Designing a minibinder for a JAB domain-containing protein

The target is a JAB domain-containing protein from Bacteroidota, possibly a single domain of it: MQLKLDQYDILIHPEPLAILEKFTQNKPKLPEAGGVILGKIIDGQINITKLSVPTPLDRCSRTNFERHKTSAQIILDYEFYNSNGQTVYLGEWHTHPEPFPTPSGTDLKMIDSQFRNNDLRTDFLLLVIKGTSGMYLRMVNNKGFRELRLTL

The starting minibinder is: MRREDFLRLVDGAEDEEDDEFARRFRERFGEVDDEVAKEILRRFIERYREEDDEEERERIFFSLYENFLKLLVFLGLVDEEADRLLREAREVFR

The predicted pose of the binder on its target:
């Protein structure tokens, strides 16, 4: 899936898209799912190549997802080392039970905190929220934020 | 997700390149994360054993396979408890 957000070209690879679909809250009792976004920056294009998936150590409910920090760091370190430093942390993803998702205040505080408090290899972070019929994408950087809403 | 793919990954872990990768990874990260990785595997096994719903059992296996199994296989090369847990997982997820 090819997207444009401000000056950035974003390519979401097939495997990440399949994960977003697999964890969509399309049944009444499914909890929120989520994880980290990983990928590569090639010639200024952002390539989303992998999503982590929920672990048993994560905390989740119908309307909340909180990833386990240590298990997420294991995945980030593994992918970074295995790619000779090419695959990096790009942001966070999770699901919402509504068709067309809007980030909560908690979601916005979370991504802003990750952008400020981590030693990033990028000058931005992404927030991806998958609803049942659409997707929300947000980029946070030094100049503020940009957002995009998609019907799927 | 196929159980045969799980077995192929476990069998392929004897590759010399995989052994060298595991050694280098452990030099960087292994001491901090071994107990968390093993706890993840224990909990996946427990959840799978306790789950009766076929679709949810497939999601549990998918979650283990997609993000952690390659790491856990490498841990099994150098950690006897991790290797024992992988053998248990092999039986549970058949």
């Amino acid at each position: 899936m090819q997207l444009k957000l401000d000056q950035y070209d974003i390519l979401i690879h097939p495997e990440p898209l399949a994960i977003l679909e697999k964890f969509t809250q399309n049944k009444p009792k499914l909890p929120e799912a989520g994880g980290v976004i990983l990928g590569k920056i090639i010639d200024g294009q952002i390539n989303i190549t992998k999503l982590s998936v929920p672990t048993p150590l994560d905390r989740c409910s119908r309307t909340n997802f909180e990833r386990h920090k240590t298990s997420a760091q294991i995945i980030l370190d593994y992918e970074f080392y295995n790619s000779n430093g090419q695959t990096v942390y790009l942001g966070e993803w999770h699901t919402h039970p509504e068709p067309f998702p809007t980030p909560s205040g908690t979601d916005l505080k979370m991504i802003d905190s990750q952008f400020r408090n981590n030693d990033l290899r990028t000058d931005f972070l992404l927030l991806v929220i998958k609803g049942t019929s659409g997707m929300y994408l947000r980029m946070v950087n030094n100049k503020g934020f940009r957002e995009l809403r998609l019907t799927l | 997700m196929r159980r045969e793919d799980f077995l192929r990954l476990v069998d392929g872990a004897e590759d010399e390149e995989d052994d060298e990768f595991a050694r280098r990874f452990r030099e960087r990260f292994g001491e901090v994360d071994d107990e968390v990785a093993k706890e993840i595997l224990r909990r996946f096994i427990e959840r799978y054993r306790e789950e009766d719903d076929e679709e949810e059992r497939e999601r549990i296996f998918f979650s283990l396979y997609e993000n952690f199994l390659k790491l856990l296989v490498f841990l099994g090369l150098v950690d006897e408890e991790a290797d024992r847990l992988l053998r248990e997982a092999r039986e549970v997820f058949r």

All structures and outcomes here are computed predictions, and none has been confirmed by experiment.

The first design, Asn67Ile, is a much poorer predicted binder than the starting sequence. Asn67, in the binder's third helix, rests against the target's Val53 and Ile75. Isoleucine looks like a natural partner for these nonpolar residues, yet with it the binder has no reliably modelled position on the target.

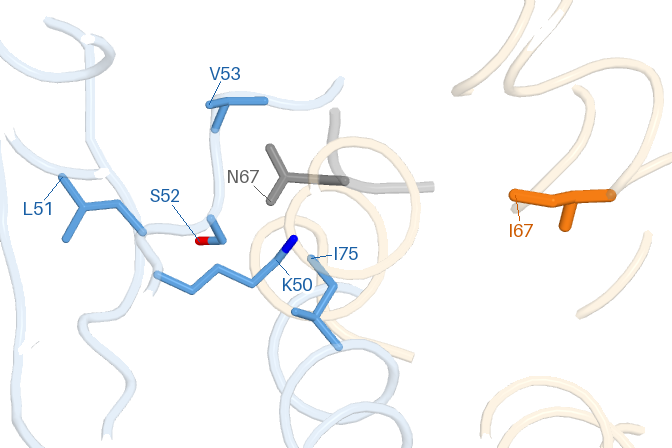
Asn67Ile overlaid on the parent's pose near target Val53 and Ile75, with the old side chain in gray, the new one in orange and target residues in blue. Throughout, dashed lines are the polar contacts of just the one model drawn; the text counts only contacts that most of the models share.

Asn67Met is also expected to reduce affinity sharply. Methionine is flexible and unbranched, but the binding arrangement is again uncertain, so isoleucine's branching is unlikely to be the whole problem.

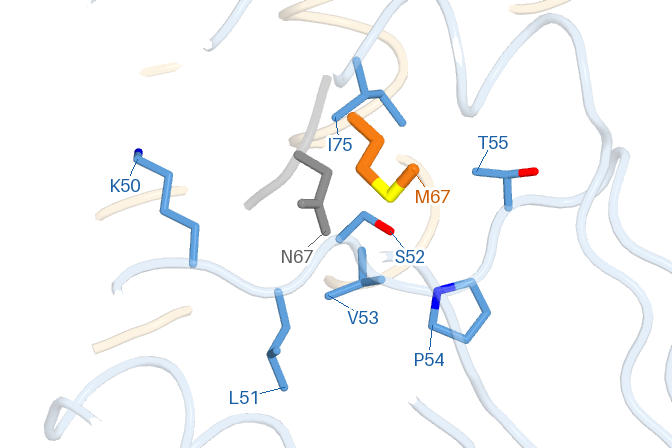
Asn67Met near target Val53, Thr55 and Ile75.

Glu66Asp leaves predicted affinity about the same. The binder's Glu66 lies near the like-charged Glu15 of the target and makes a backbone hydrogen bond with target Lys50. The shorter aspartate keeps that bond, escapes the repulsion and touches target Val53, to no evident benefit. The starting design remains the parent sequence.

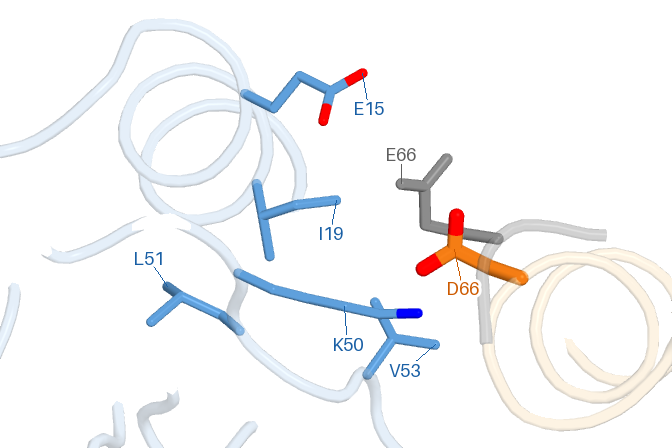
Glu66Asp with target Glu15, Lys50 and Val53.

In the binder's second helix, Ile40Lys gives a far poorer predicted binder. Ile40 nestles against the target's Leu57 and Ser71, whereas the lysine design finds no dependable placement. Burying a charge beside leucine is probably costly.

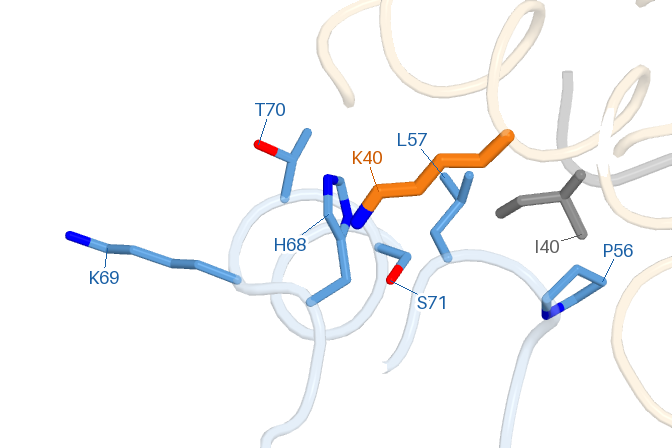
Ile40Lys overlaid on the parent's pose near target Leu57 and Ser71.

With Asn67Leu, expected affinity falls steeply. Leucine is close to asparagine in shape, yet the fit against target Val53 and Ile75 gives way to an uncertain complex. This hints that the polar amide itself matters.

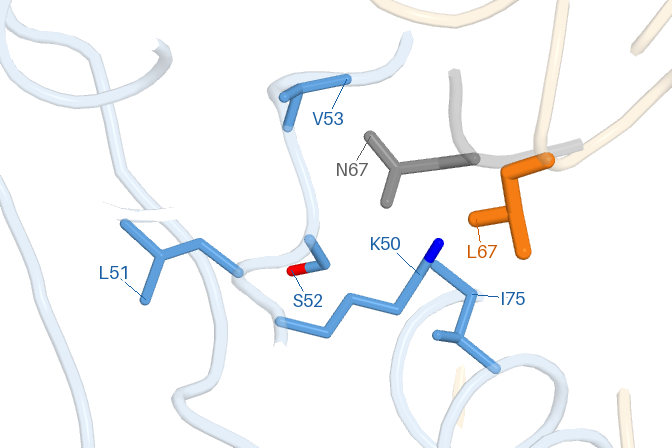
Asn67Leu overlaid on the parent's pose near target Val53 and Ile75.

Ala37Gly makes no appreciable difference to predicted binding. Ala37, in the second helix, only grazes target Ile74, and glycine makes no lasting contact. Elsewhere, the binder's Phe25 reaches target Asp77 and its Arg43 hydrogen-bonds to the backbone of target Pro56, while its Leu71 leaves target Tyr78. The mutation is not kept.

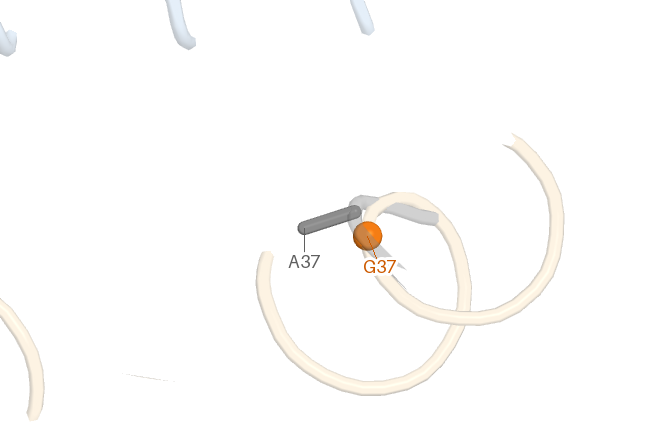
Ala37Gly, with no target residue near enough to be drawn.

Asn67Phe is a much poorer predicted binder. The aromatic ring, like the other replacements beside target Val53 and Ile75, leaves the complex poorly defined. Hydrophobic side chains of quite different shapes all fare alike, suggesting a need for something small and polar, though the contacts do not show why.

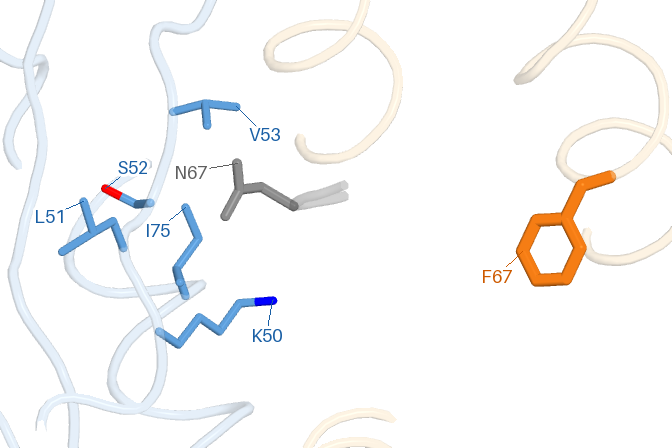
Asn67Phe overlaid on the parent's pose near target Val53 and Ile75.

Asp33Tyr is expected to enhance affinity greatly. Asp33, in the binder's second helix, hardly reaches the target's Ile74. Tyrosine lies against Ile74 and Asp77 on the same target helix and hydrogen-bonds to Asp77. It plausibly suits this mixed surface because its ring covers nonpolar atoms while its hydroxyl can donate to a carboxylate. This design becomes the parent sequence.

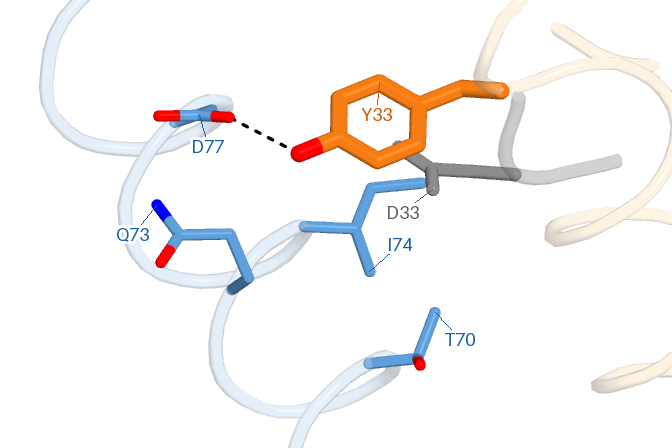
Asp33Tyr with target Thr70, Gln73, Ile74 and Asp77.

Phe44Leu is a poorer predicted binder than this new parent. Both side chains reach from the second helix to Pro56 in a target loop, but the binder's Leu71 loses its contact with target Ile74. Aromatic rings stack well on proline, and the smaller leucine may cover it less effectively.

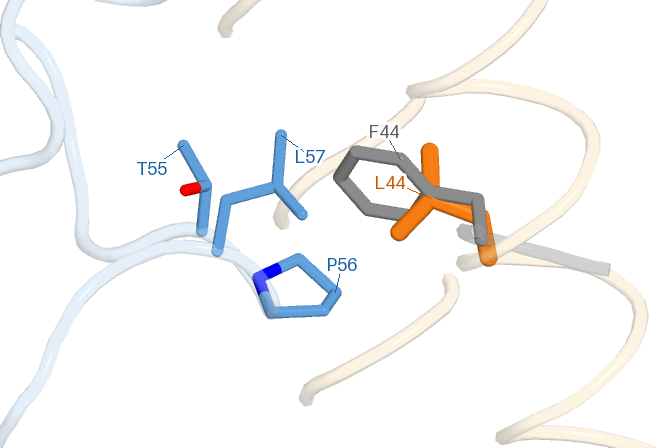
Phe44Leu beside target Thr55, Pro56 and Leu57.

Predicted affinity also drops with Phe21Trp. In the parent, the binder's Phe21 fits against the target's Tyr78, Tyr81 and Asn82. Tryptophan retains only Tyr78, so the larger ring apparently cannot settle into the same space.

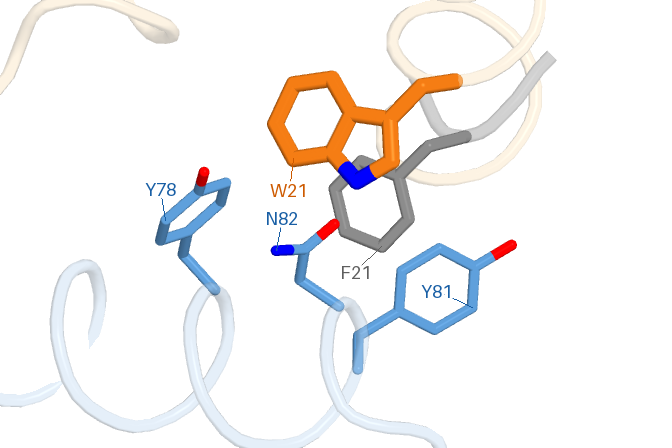
Phe21Trp with target Tyr78, Tyr81 and Asn82.

Glu66Pro is expected to reduce affinity substantially. Glutamate and proline both touch target Val53 here, but other contacts shift. The binder's Asn67 picks up target Ser52, its Arg47 loses a hydrogen bond to the backbone of target Pro56, and its Leu71 leaves target Ile74. Proline lacks the backbone NH that a helix relies on and may distort the third helix, which the tolerated aspartate would not.

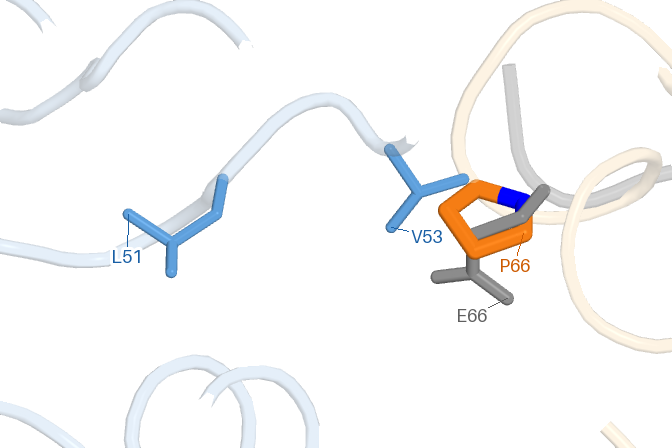
Glu66Pro near target Leu51 and Val53.

Lys70Tyr yields a better predicted binder. From the third helix, Lys70 leans only on target Tyr78. Tyrosine keeps that contact, extends across the target's Lys50, Ile75 and Glu79, and hydrogen-bonds to Lys50 and Glu79. Its ability to both donate and accept hydrogen bonds likely suits these oppositely charged residues. The binder's Leu69 and Val73 also meet target Tyr78, and its Arg59 bonds to the backbone of target Lys22, although its Leu71 leaves target Ile74. The parent sequence now carries Asp33Tyr/Lys70Tyr.

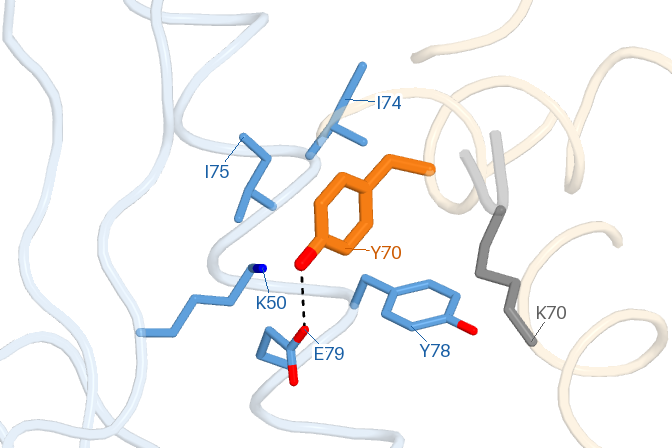
Lys70Tyr with target Lys50, Ile75, Tyr78 and Glu79, the earlier binder overlaid on the new pose.

Against that parent, Val36Glu lowers expected affinity. Val36, in the second helix, touches the target's Thr70 and Ile74, while glutamate holds only Thr70. The binder's Arg28 also loses its hydrogen bond to target Tyr81, and its Ile40 leaves target Thr55. A carboxylate is probably a poor match for the nonpolar Ile74.

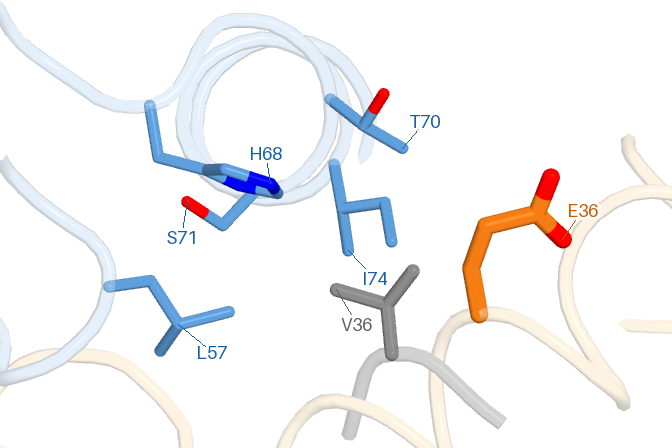
Val36Glu near target Thr70 and Ile74.

The Ser63Val design is a far poorer predicted binder. Ser63, in the third helix, just brushes the target's Phe23, Val53 and Pro54. Valine presses on Val53, but the binder's Ile40 and Phe44 lose target Thr55, and its Arg47 loses target Pro56. The added bulk may prop the binder away from this loop.

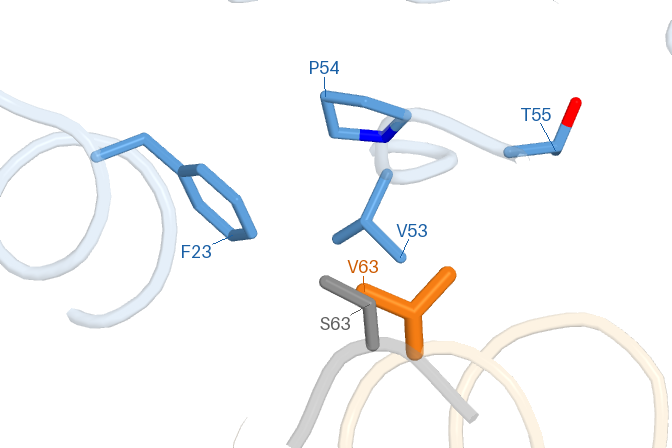
Ser63Val with target Phe23, Val53, Pro54 and Thr55.

Leu69Asn is expected to reduce affinity. The binder's Leu69 lies against target Tyr78, and the polar asparagine maintains no target contact, which likely accounts for some of the loss. The binder's Arg28 bond to target Tyr81 also goes, as do Tyr33's contacts with target Thr70 and Gln73. New contacts from binder Phe25 to target Tyr81 and from binder Asn67 to the backbone of target Val53 do not compensate.

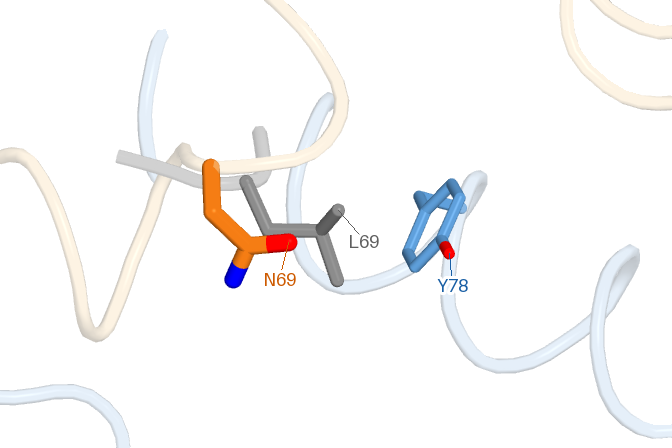
Leu69Asn beside target Tyr78.

The reversion Tyr33Asp makes a much poorer predicted binder. Tyrosine spans the target's Thr70, Gln73, Ile74 and Asp77, and aspartate holds none of them. The binder's Val32 moves onto target Ile74, but its Arg28, Arg59 and Leu69 all lose interactions. Tyr33 thus appears important even with Tyr70 present.

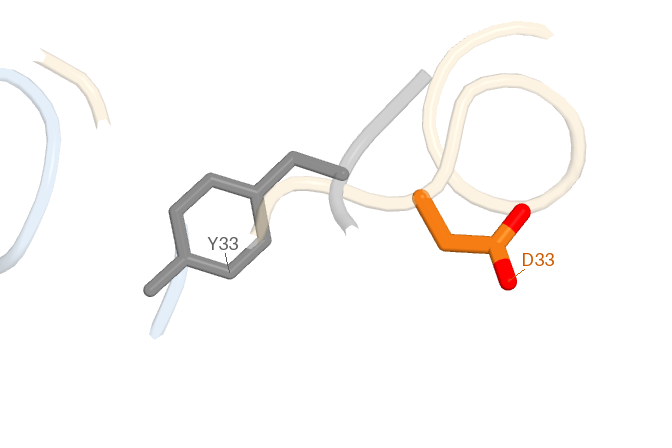
Tyr33Asp, with the earlier binder overlaid on the new pose and no target residue near enough to be drawn.

For Phe44Trp, the expected reduction in affinity is large. Tryptophan touches the target's Thr55 and Pro56 just as phenylalanine does. The binder's Val36 gains target Ser71, while its Arg28 loses the bond to target Tyr81 and its Tyr33 leaves target Gln73. These shifts do not clearly explain so large a drop, but together with the leucine result they suggest that phenylalanine's size and shape fit best.

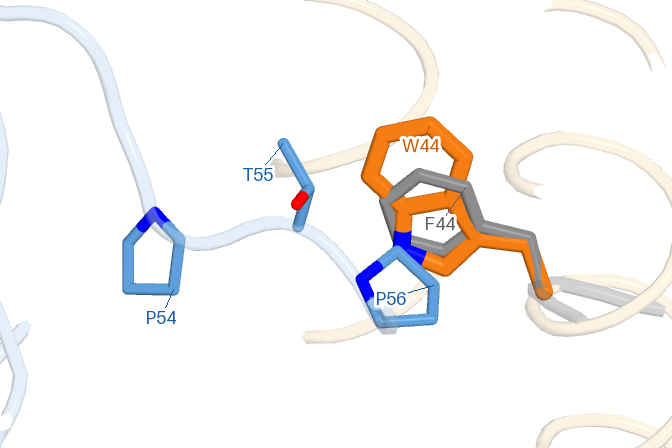
Phe44Trp beside target Pro54, Thr55 and Pro56.

The best design overall is Asp33Tyr/Lys70Tyr, a far better predicted binder than the start, with a confidently modelled interface: MRREDFLRLVDGAEDEEDDEFARRFRERFGEVYDEVAKEILRRFIERYREEDDEEERERIFFSLYENFLYLLVFLGLVDEEADRLLREAREVFR

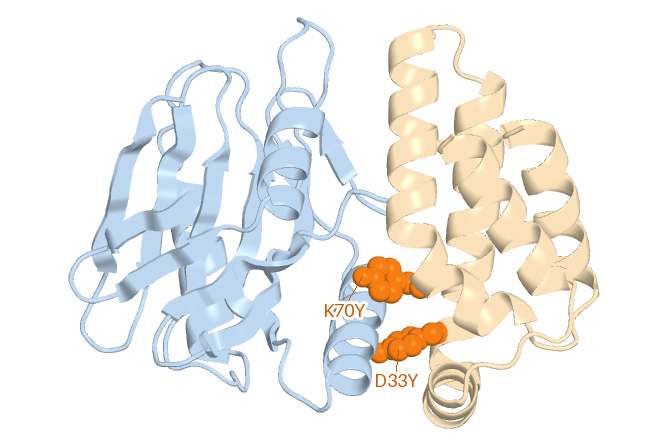
The final complex, with the target in pale blue, the binder in pale orange and the changed side chains, Tyr33 and Tyr70, as orange spheres.

The predictions favor a binder that covers the target helix from Thr70 to Asn82 with aromatic and nonpolar side chains. Tyrosines at binder positions 33 and 70 combine packing with hydrogen bonds, the former to target Asp77 and the latter to target Lys50 and Glu79. The binder's Phe21, Phe25, Phe29, Leu69 and Val73 gather around target Tyr78 and Tyr81, and its Val36 covers target Ile74. The target loop from Thr55 to Leu57 is best met by Ile40 and Phe44. The binder's Phe62 against target Ile19, Lys22 and Phe23, and polar links from binder Arg28, Glu55 and Arg59, complete the modelled interface, though these positions were never varied.

The predictions disfavor charge at binder positions 36 and 40, aspartate at 33, asparagine at 69 and proline at 66. They also argue against tryptophan at 21 or 44 and leucine at 44. Hydrophobic neighbors do not always call for a hydrophobic partner: beside target Val53, the small, polar Ser63 and Asn67 are preferred to every nonpolar replacement tried.